Researcher: The surface this minibinder covers is a largely hydrophobic stretch of strands, bordered by a helix, on Enhancing lycopene biosynthesis protein 1 from Enterobacteriaceae.

The target is: MNWEIKNMLVCPDSGTAYAVAASPGDLDIIVWYKGSYFLRPGNMLTTSDLGLFVNGRQRDIELISCFPYTNSLWLYFQVRTECPGNNNQLLTNCPCEARCLFPYCPYGVPHNTPCLVT

The 66-residue starting binder is: GEIEEFFDSLSDEDLDKVFEAFSLFYMMRGGKVKGRTSAEKREFLKRLAREYPKFSRNTIDILLNQ

Modelled complex:
Amino acid sequence: MNWEIKNMLVCPDSGTAYAVAASPGDLDIIVWYKGSYFLRPGNMLTTSDLGLFVNGRQRDIELISCFPYTNSLWLYFQVRTECPGNNNQLLTNCPCEARCLFPYCPYGVPHNTPCLVT
Amino acid sequence: GEIEEFFDSLSDEDLDKVFEAFSLFYMMRGGKVKGRTSAEKREFLKRLAREYPKFSRNTIDILLNQ
Repeated sequence: MNWEIKNMLVCPDSGTAYAVAASPGDLDIIVWYKGSYFLRPGNMLTTSDLGLFVNGRQRDIELISCFPYTNSLWLYFQVRTECPGNNNQLLTNCPCEARCLFPYCPYGVPHNTPCLVT
Repeated sequence: GEIEEFFDSLSDEDLDKVFEAFSLFYMMRGGKVKGRTSAEKREFLKRLAREYPKFSRNTIDILLNQ
């Protein structure tokens, strides 16, 4: 079964993430997951008994749960996840780096990169 | 026991919420969903909760405690 990823959130305090996934039948779901791979808008997620595939490649994704999508549930997760990148507010450094359980920032901001004095 | 009592005591409204989420999870793992009647839905949920106890607890906590 194939799903298009429409949106994402990361939760640095738990090292887990959420995504909005849409089926061809206009069924949207929220996927709560962990692993080393982050689902991003535009990814095609394929679900099977052999595992989870993203754009045709098997990826390290472990499903924690799935929910029918509602705006209120997505907002609930949005306000409980404390990553500025979820709100497009990560620029050059991460103010939450010290509390972030992700070894690599899902939004591509360097960790442990102090401003060098020129 | 405790799992059976919990699912047997759910209102029809809460039963439908939980059934929908458990069905999505099971389908994403390649499973086939079964259950038309309230009794059949409760039996499906009990079986899934025994097979996936962490999933069951996490999902119920989110769906019924917000």

How do they meet?

Modeller: Every structure and binding effect here is a prediction, not a measurement. On binder helix 2, E20 lies against target P68, L24 against target I29, F67 and P68, and M28 against target I29, T47, L63 and C66. Binder helix 4 covers target W32, S65, F67 and F77, and binder Q66 reaches target Y76.

Researcher: In which direction does the first step, E20G with R29K, shift affinity?

Modeller: Upward; predicted affinity rises, and this becomes the incumbent. G20 only grazes target P68, and K29 brushes target D49. Binder A21, F25 and M28 gain contacts with target F67, L63 and W3, respectively. Removing the glutamate may let helix 2 settle closer, but neither substitution is tested alone.

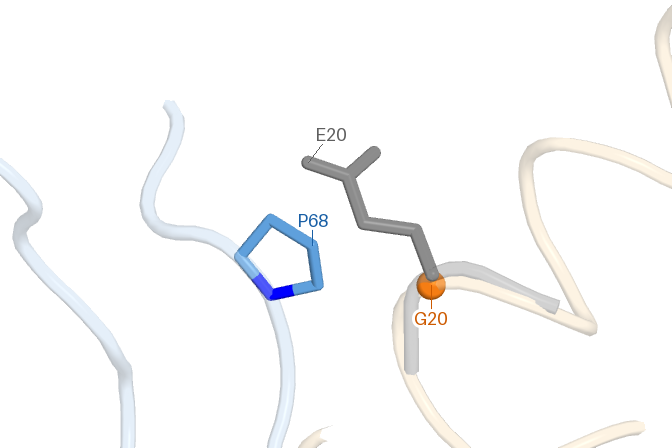
E20G beside target P68, with the old side chain gray, the new residue orange and the target blue. The close-ups each come from a single predicted structure, whose polar contacts are dashed; a bond that most other predictions lack is treated as absent in the text.

Researcher: Is T59V with I62W affinity-enhancing, affinity-reducing or neutral?

Modeller: Strongly affinity-reducing in the prediction, with no reliable binding arrangement. On helix 4, T59 donates or accepts a hydrogen bond with target S65, which valine's side chain cannot do. Tryptophan may be too bulky where I62 meets target F67 and F77. Either could be responsible.

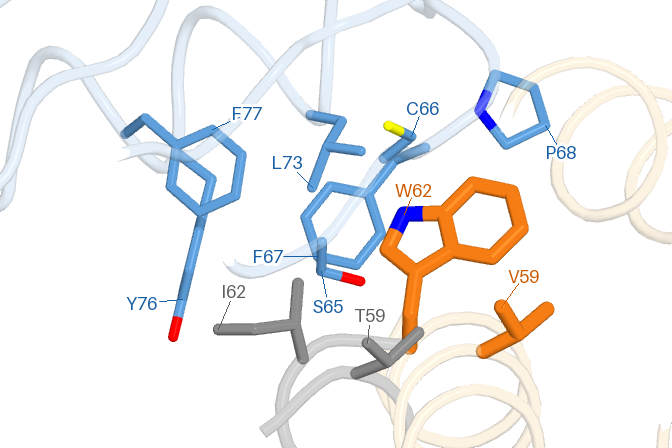
T59V and I62W with target S65, F67, Y76 and F77.

Researcher: What is the net effect of L24S with K34S?

Modeller: A net loss in predicted binding. S24 keeps target I29 and reaches C66, but gives up F67 and P68. Binder F25, M27 and K29 pick up contacts, apparently without compensating. Loop position 34 has no lasting contact either way, so the missing leucine is the likelier cause.

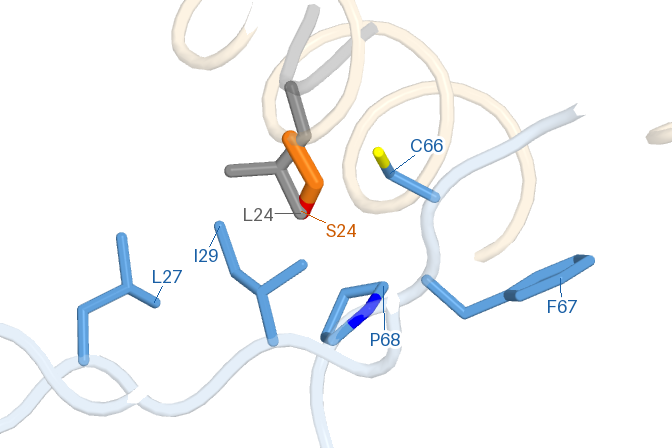
L24S with target I29, C66, F67 and P68.

Researcher: Which way does L24I with Q66T move affinity?

Modeller: Downward; predicted affinity drops. I24 trades target F67 for C66, while binder F25 loses target L63 and M28 loses target W3. At the binder's tip, T66 keeps target Y76 and adds L73. Isoleucine branches nearer the backbone and may seat helix 2 differently, though its effect is not isolated.

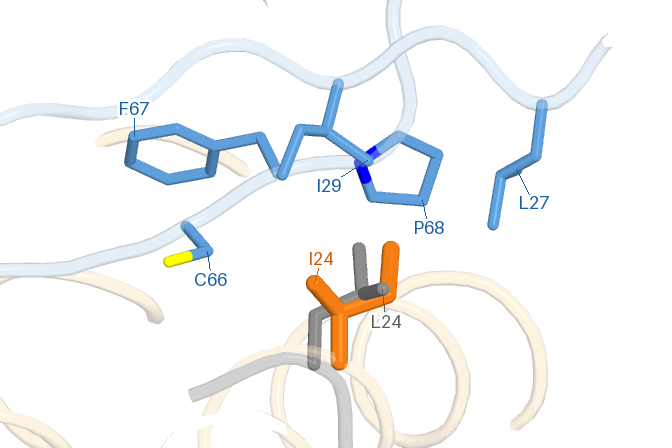
L24I with target I29, C66, F67 and P68.

Researcher: How would you categorise F55N with I62K?

Modeller: As sharply affinity-reducing, with no dependable complex predicted. In the incumbent, F55 rests against target S65 and I62 against target F67 and F77. Both hydrophobic side chains become polar, and burying lysine's charge there could be costly.

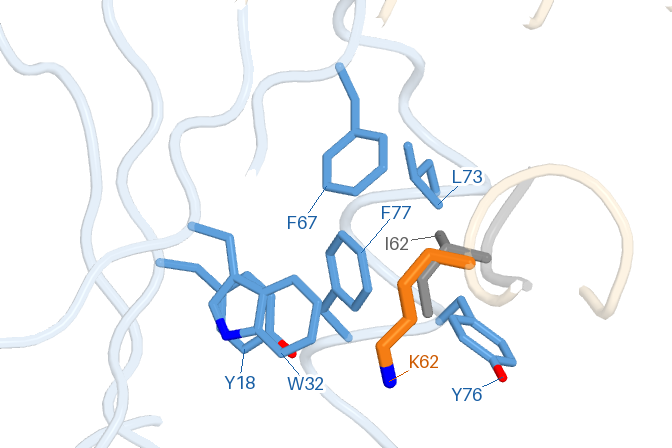
I62K with target W32, F67, Y76 and F77.

Researcher: What is the net effect of M28R alone?

Modeller: A large net loss in predicted binding, leaving the binder's placement uncertain. The incumbent's M28 nestles among target W3, I29, T47, L63 and C66. That mostly nonpolar hollow probably suits flexible, uncharged methionine much better than a longer, charged arginine.

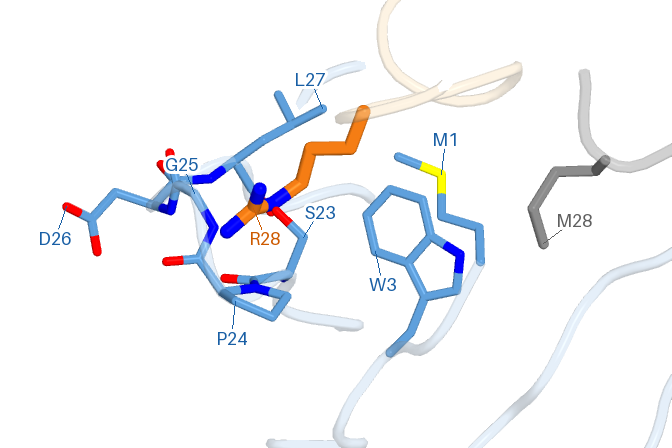
M28R laid onto the earlier design's pose, with target M1, W3, D26 and L27.

Researcher: In which direction does K29R with S56A shift affinity?

Modeller: Downward; affinity is expected to drop. Arginine skims target D49 just as lysine does, and position 56 on helix 4 has no persistent target contact before or after. The contacts do not explain this loss.

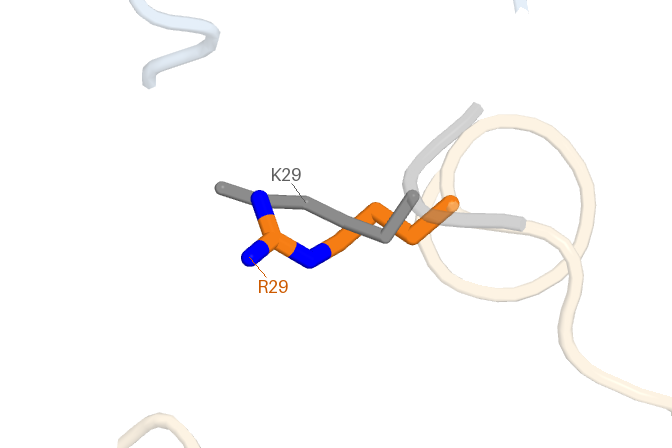
K29R, with no target residue close enough to be drawn.

Researcher: Which category fits F25L with M28R?

Modeller: Strongly affinity-reducing, by prediction, and no trustworthy docking emerges. F25L removes the ring lying against target L63. But M28R alone already does comparable damage, so this says little about leucine at binder position 25.

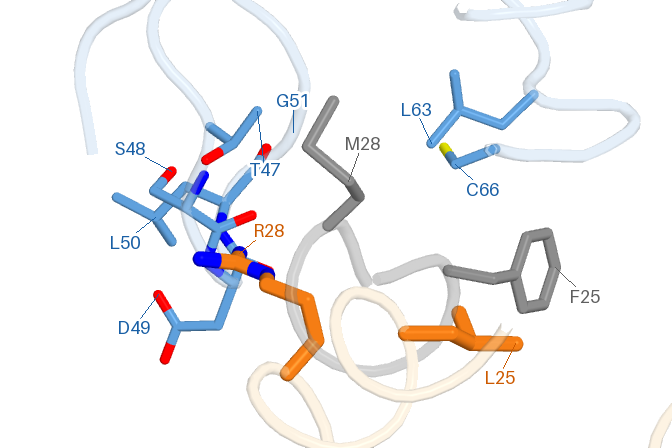
F25L and M28R laid onto the earlier design's pose, with target T47, D49, L63 and C66.

Researcher: What is the net effect of giving the incumbent A21S?

Modeller: A net gain in predicted binding. On helix 2, serine keeps alanine's contact with target F67 and adds a hydrogen bond to the backbone of target C66. A small hydroxyl satisfying a strand's backbone plausibly explains the gain, even though binder T59 loses touch with target F67. The new incumbent carries E20G, A21S and R29K.

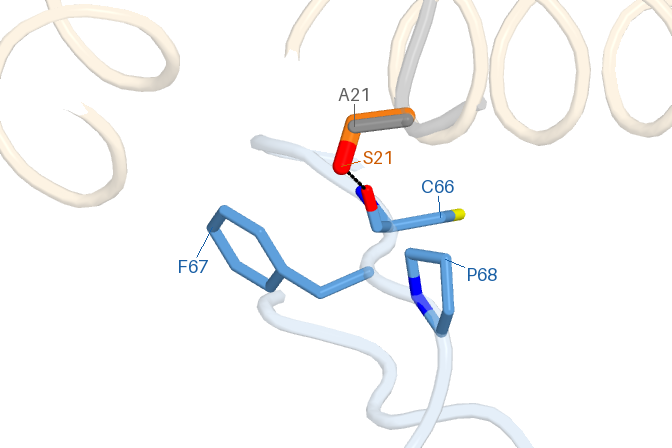
A21S with target C66, F67 and P68.

Researcher: Which way does L24S with M27I move affinity?

Modeller: Steeply downward in the prediction, and the binder shifts position. Of leucine's partners, S24 retains only target I29, while I27 grazes target M1 and T47. Binder F25 gains target C66, but M28 loses target L63 and N58 loses target W32. The disturbance seems to reach both contacting helices.

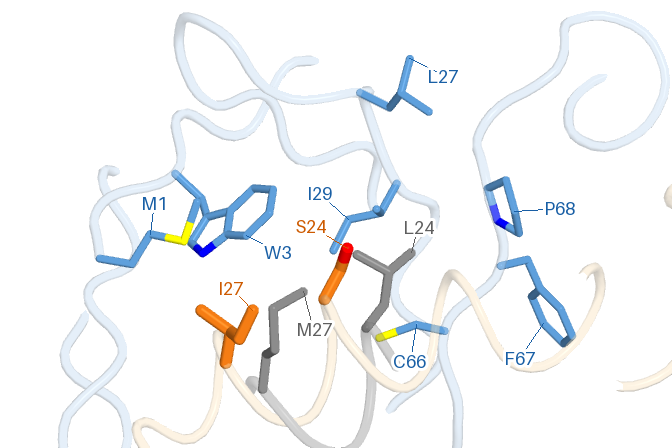
L24S and M27I with target M1, I29, F67 and P68.

Researcher: How would you categorise F25V?

Modeller: As heavily affinity-reducing, with no convincing bound arrangement predicted. F25 leans on target L63, and valine may be too short to replace it, besides being less favourable in a helix. This lone substitution suggests that a modest-looking contact can belong to an important residue.

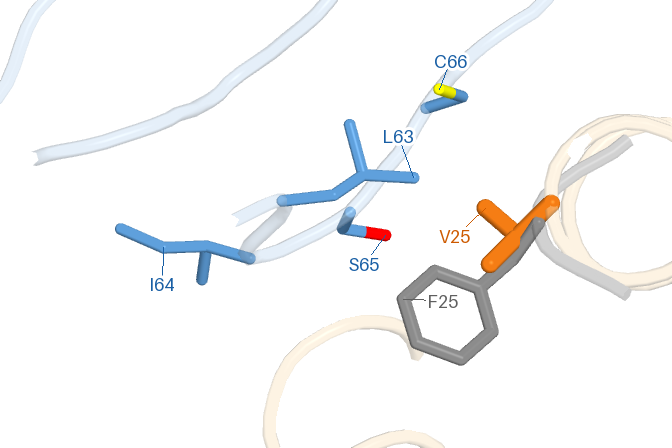
F25V with target L63, I64, S65 and C66.

Researcher: What is the net effect of L24S by itself?

Modeller: A large net loss in modelled binding. Serine touches target I29 and C66 but leaves F67 and P68. Binder F25 gains target C66 and M28 gains target L45. In this background, those additions apparently cannot replace leucine's nonpolar cover over the two rings.

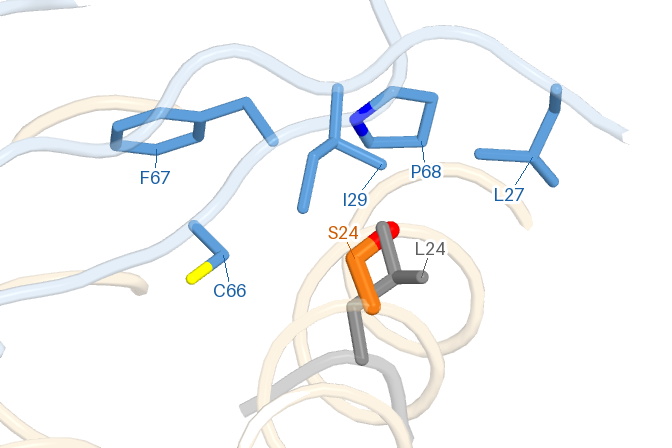
L24S with target L27, I29, C66, F67 and P68.

Researcher: In which direction does I62V shift affinity?

Modeller: Neither; predicted affinity is about unchanged, so the incumbent stays. Valine keeps isoleucine's contacts with target W32, F67 and F77. This aromatic patch seems to accept a slightly shorter side chain that remains branched and hydrophobic.

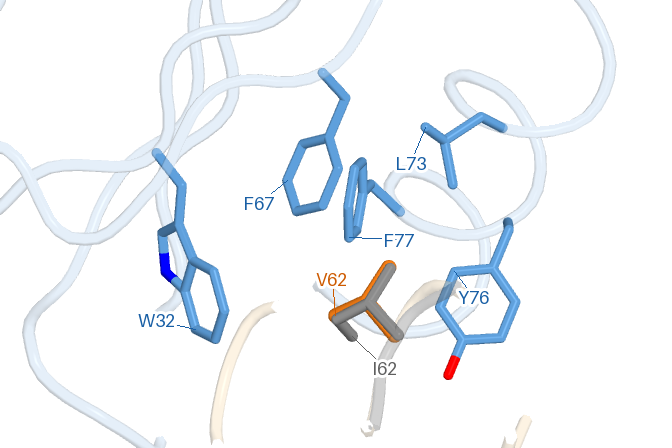
I62V with target W32, F67 and F77.

Researcher: Which category fits M27I alone?

Modeller: Affinity-neutral, as predicted, and it is not kept. M27 on helix 2 has no stable target partner, while isoleucine reaches target M1. That contact probably lies too near the rim to add much.

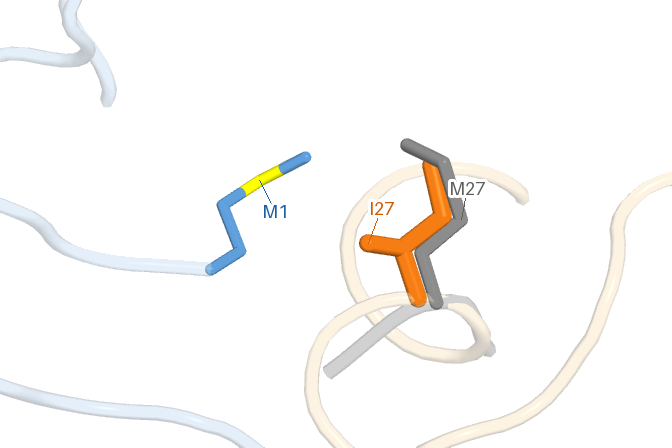
M27I with target M1.

Researcher: What is the net effect of L24S together with I62V?

Modeller: Essentially no net effect on predicted binding, and the incumbent stays. S24 again exchanges target F67 and P68 for C66. V62 keeps target F67 and F77 but loses W32, and binder F25 gains target S65 and C66. Repacking around F25 might compensate, but the contacts do not clearly explain why this pair fares so much better than L24S alone.

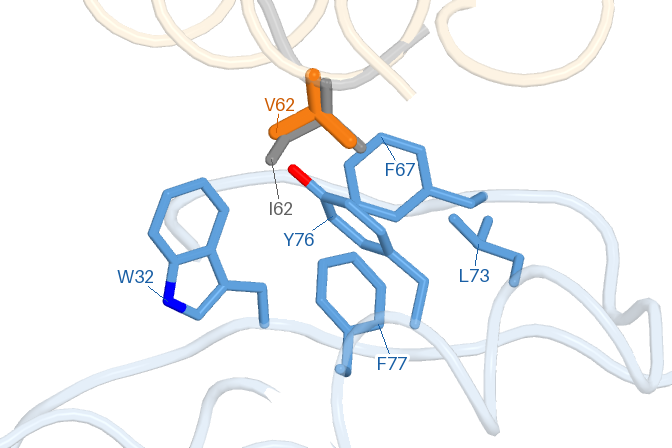
I62V with target W32, F67, Y76 and F77.

Researcher: Which way does F25L with M28Q move affinity?

Modeller: Far downward; the prediction finds no reliable placement. Leucine replaces the ring beside target L63, and glutamine brings a polar amide where methionine meets target T47, L63 and C66. Polarity may be unwelcome there even without charge, but F25L could also be responsible.

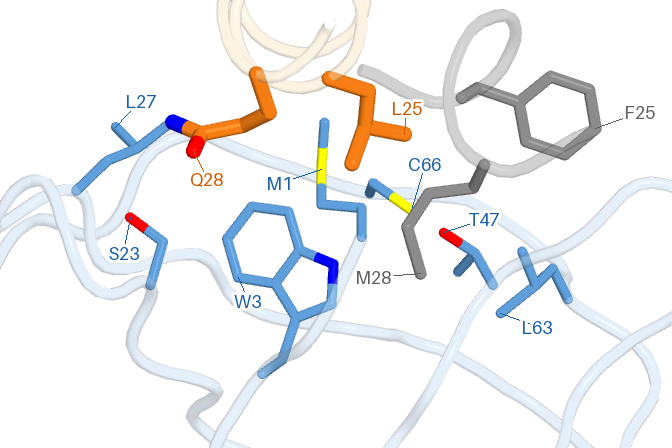
F25L and M28Q laid onto the earlier design's pose, with target W3, T47, L63 and C66.

Researcher: Which design comes out best overall?

Modeller: The one carrying E20G, A21S and R29K. It is predicted to bind far better than the start, with a confidently modelled interface.

Its sequence is: GEIEEFFDSLSDEDLDKVFGSFSLFYMMKGGKVKGRTSAEKREFLKRLAREYPKFSRNTIDILLNQ

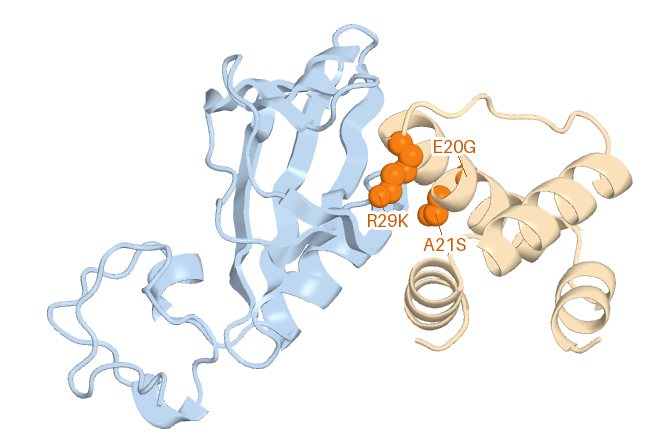
The whole final complex, with the target pale blue, the binder pale orange and side chains that differ from the start as orange spheres.

Researcher: What does this target want from a binder?

Modeller: The predictions favour hydrophobic cover supported by well-placed hydroxyls. On binder helix 2, that means serine at 21 bonding to the target C66 backbone, leucine at 24 over target I29, F67 and P68, phenylalanine at 25 against target L63, and methionine at 28 among target T47, L63 and C66. Binder G20 and K29 are favoured as a pair.

On helix 4, they favour isoleucine or valine at 62 against target W32, F67 and F77. The best design also keeps binder F55 and the T59 hydrogen bond at target S65, though neither is tested separately.

They argue against arginine at binder position 28, valine at 25 and, except alongside I62V, serine at 24. Glutamine at 28, isoleucine at 24 and bulky or charged residues at 62 also look risky, but that evidence comes only from paired substitutions.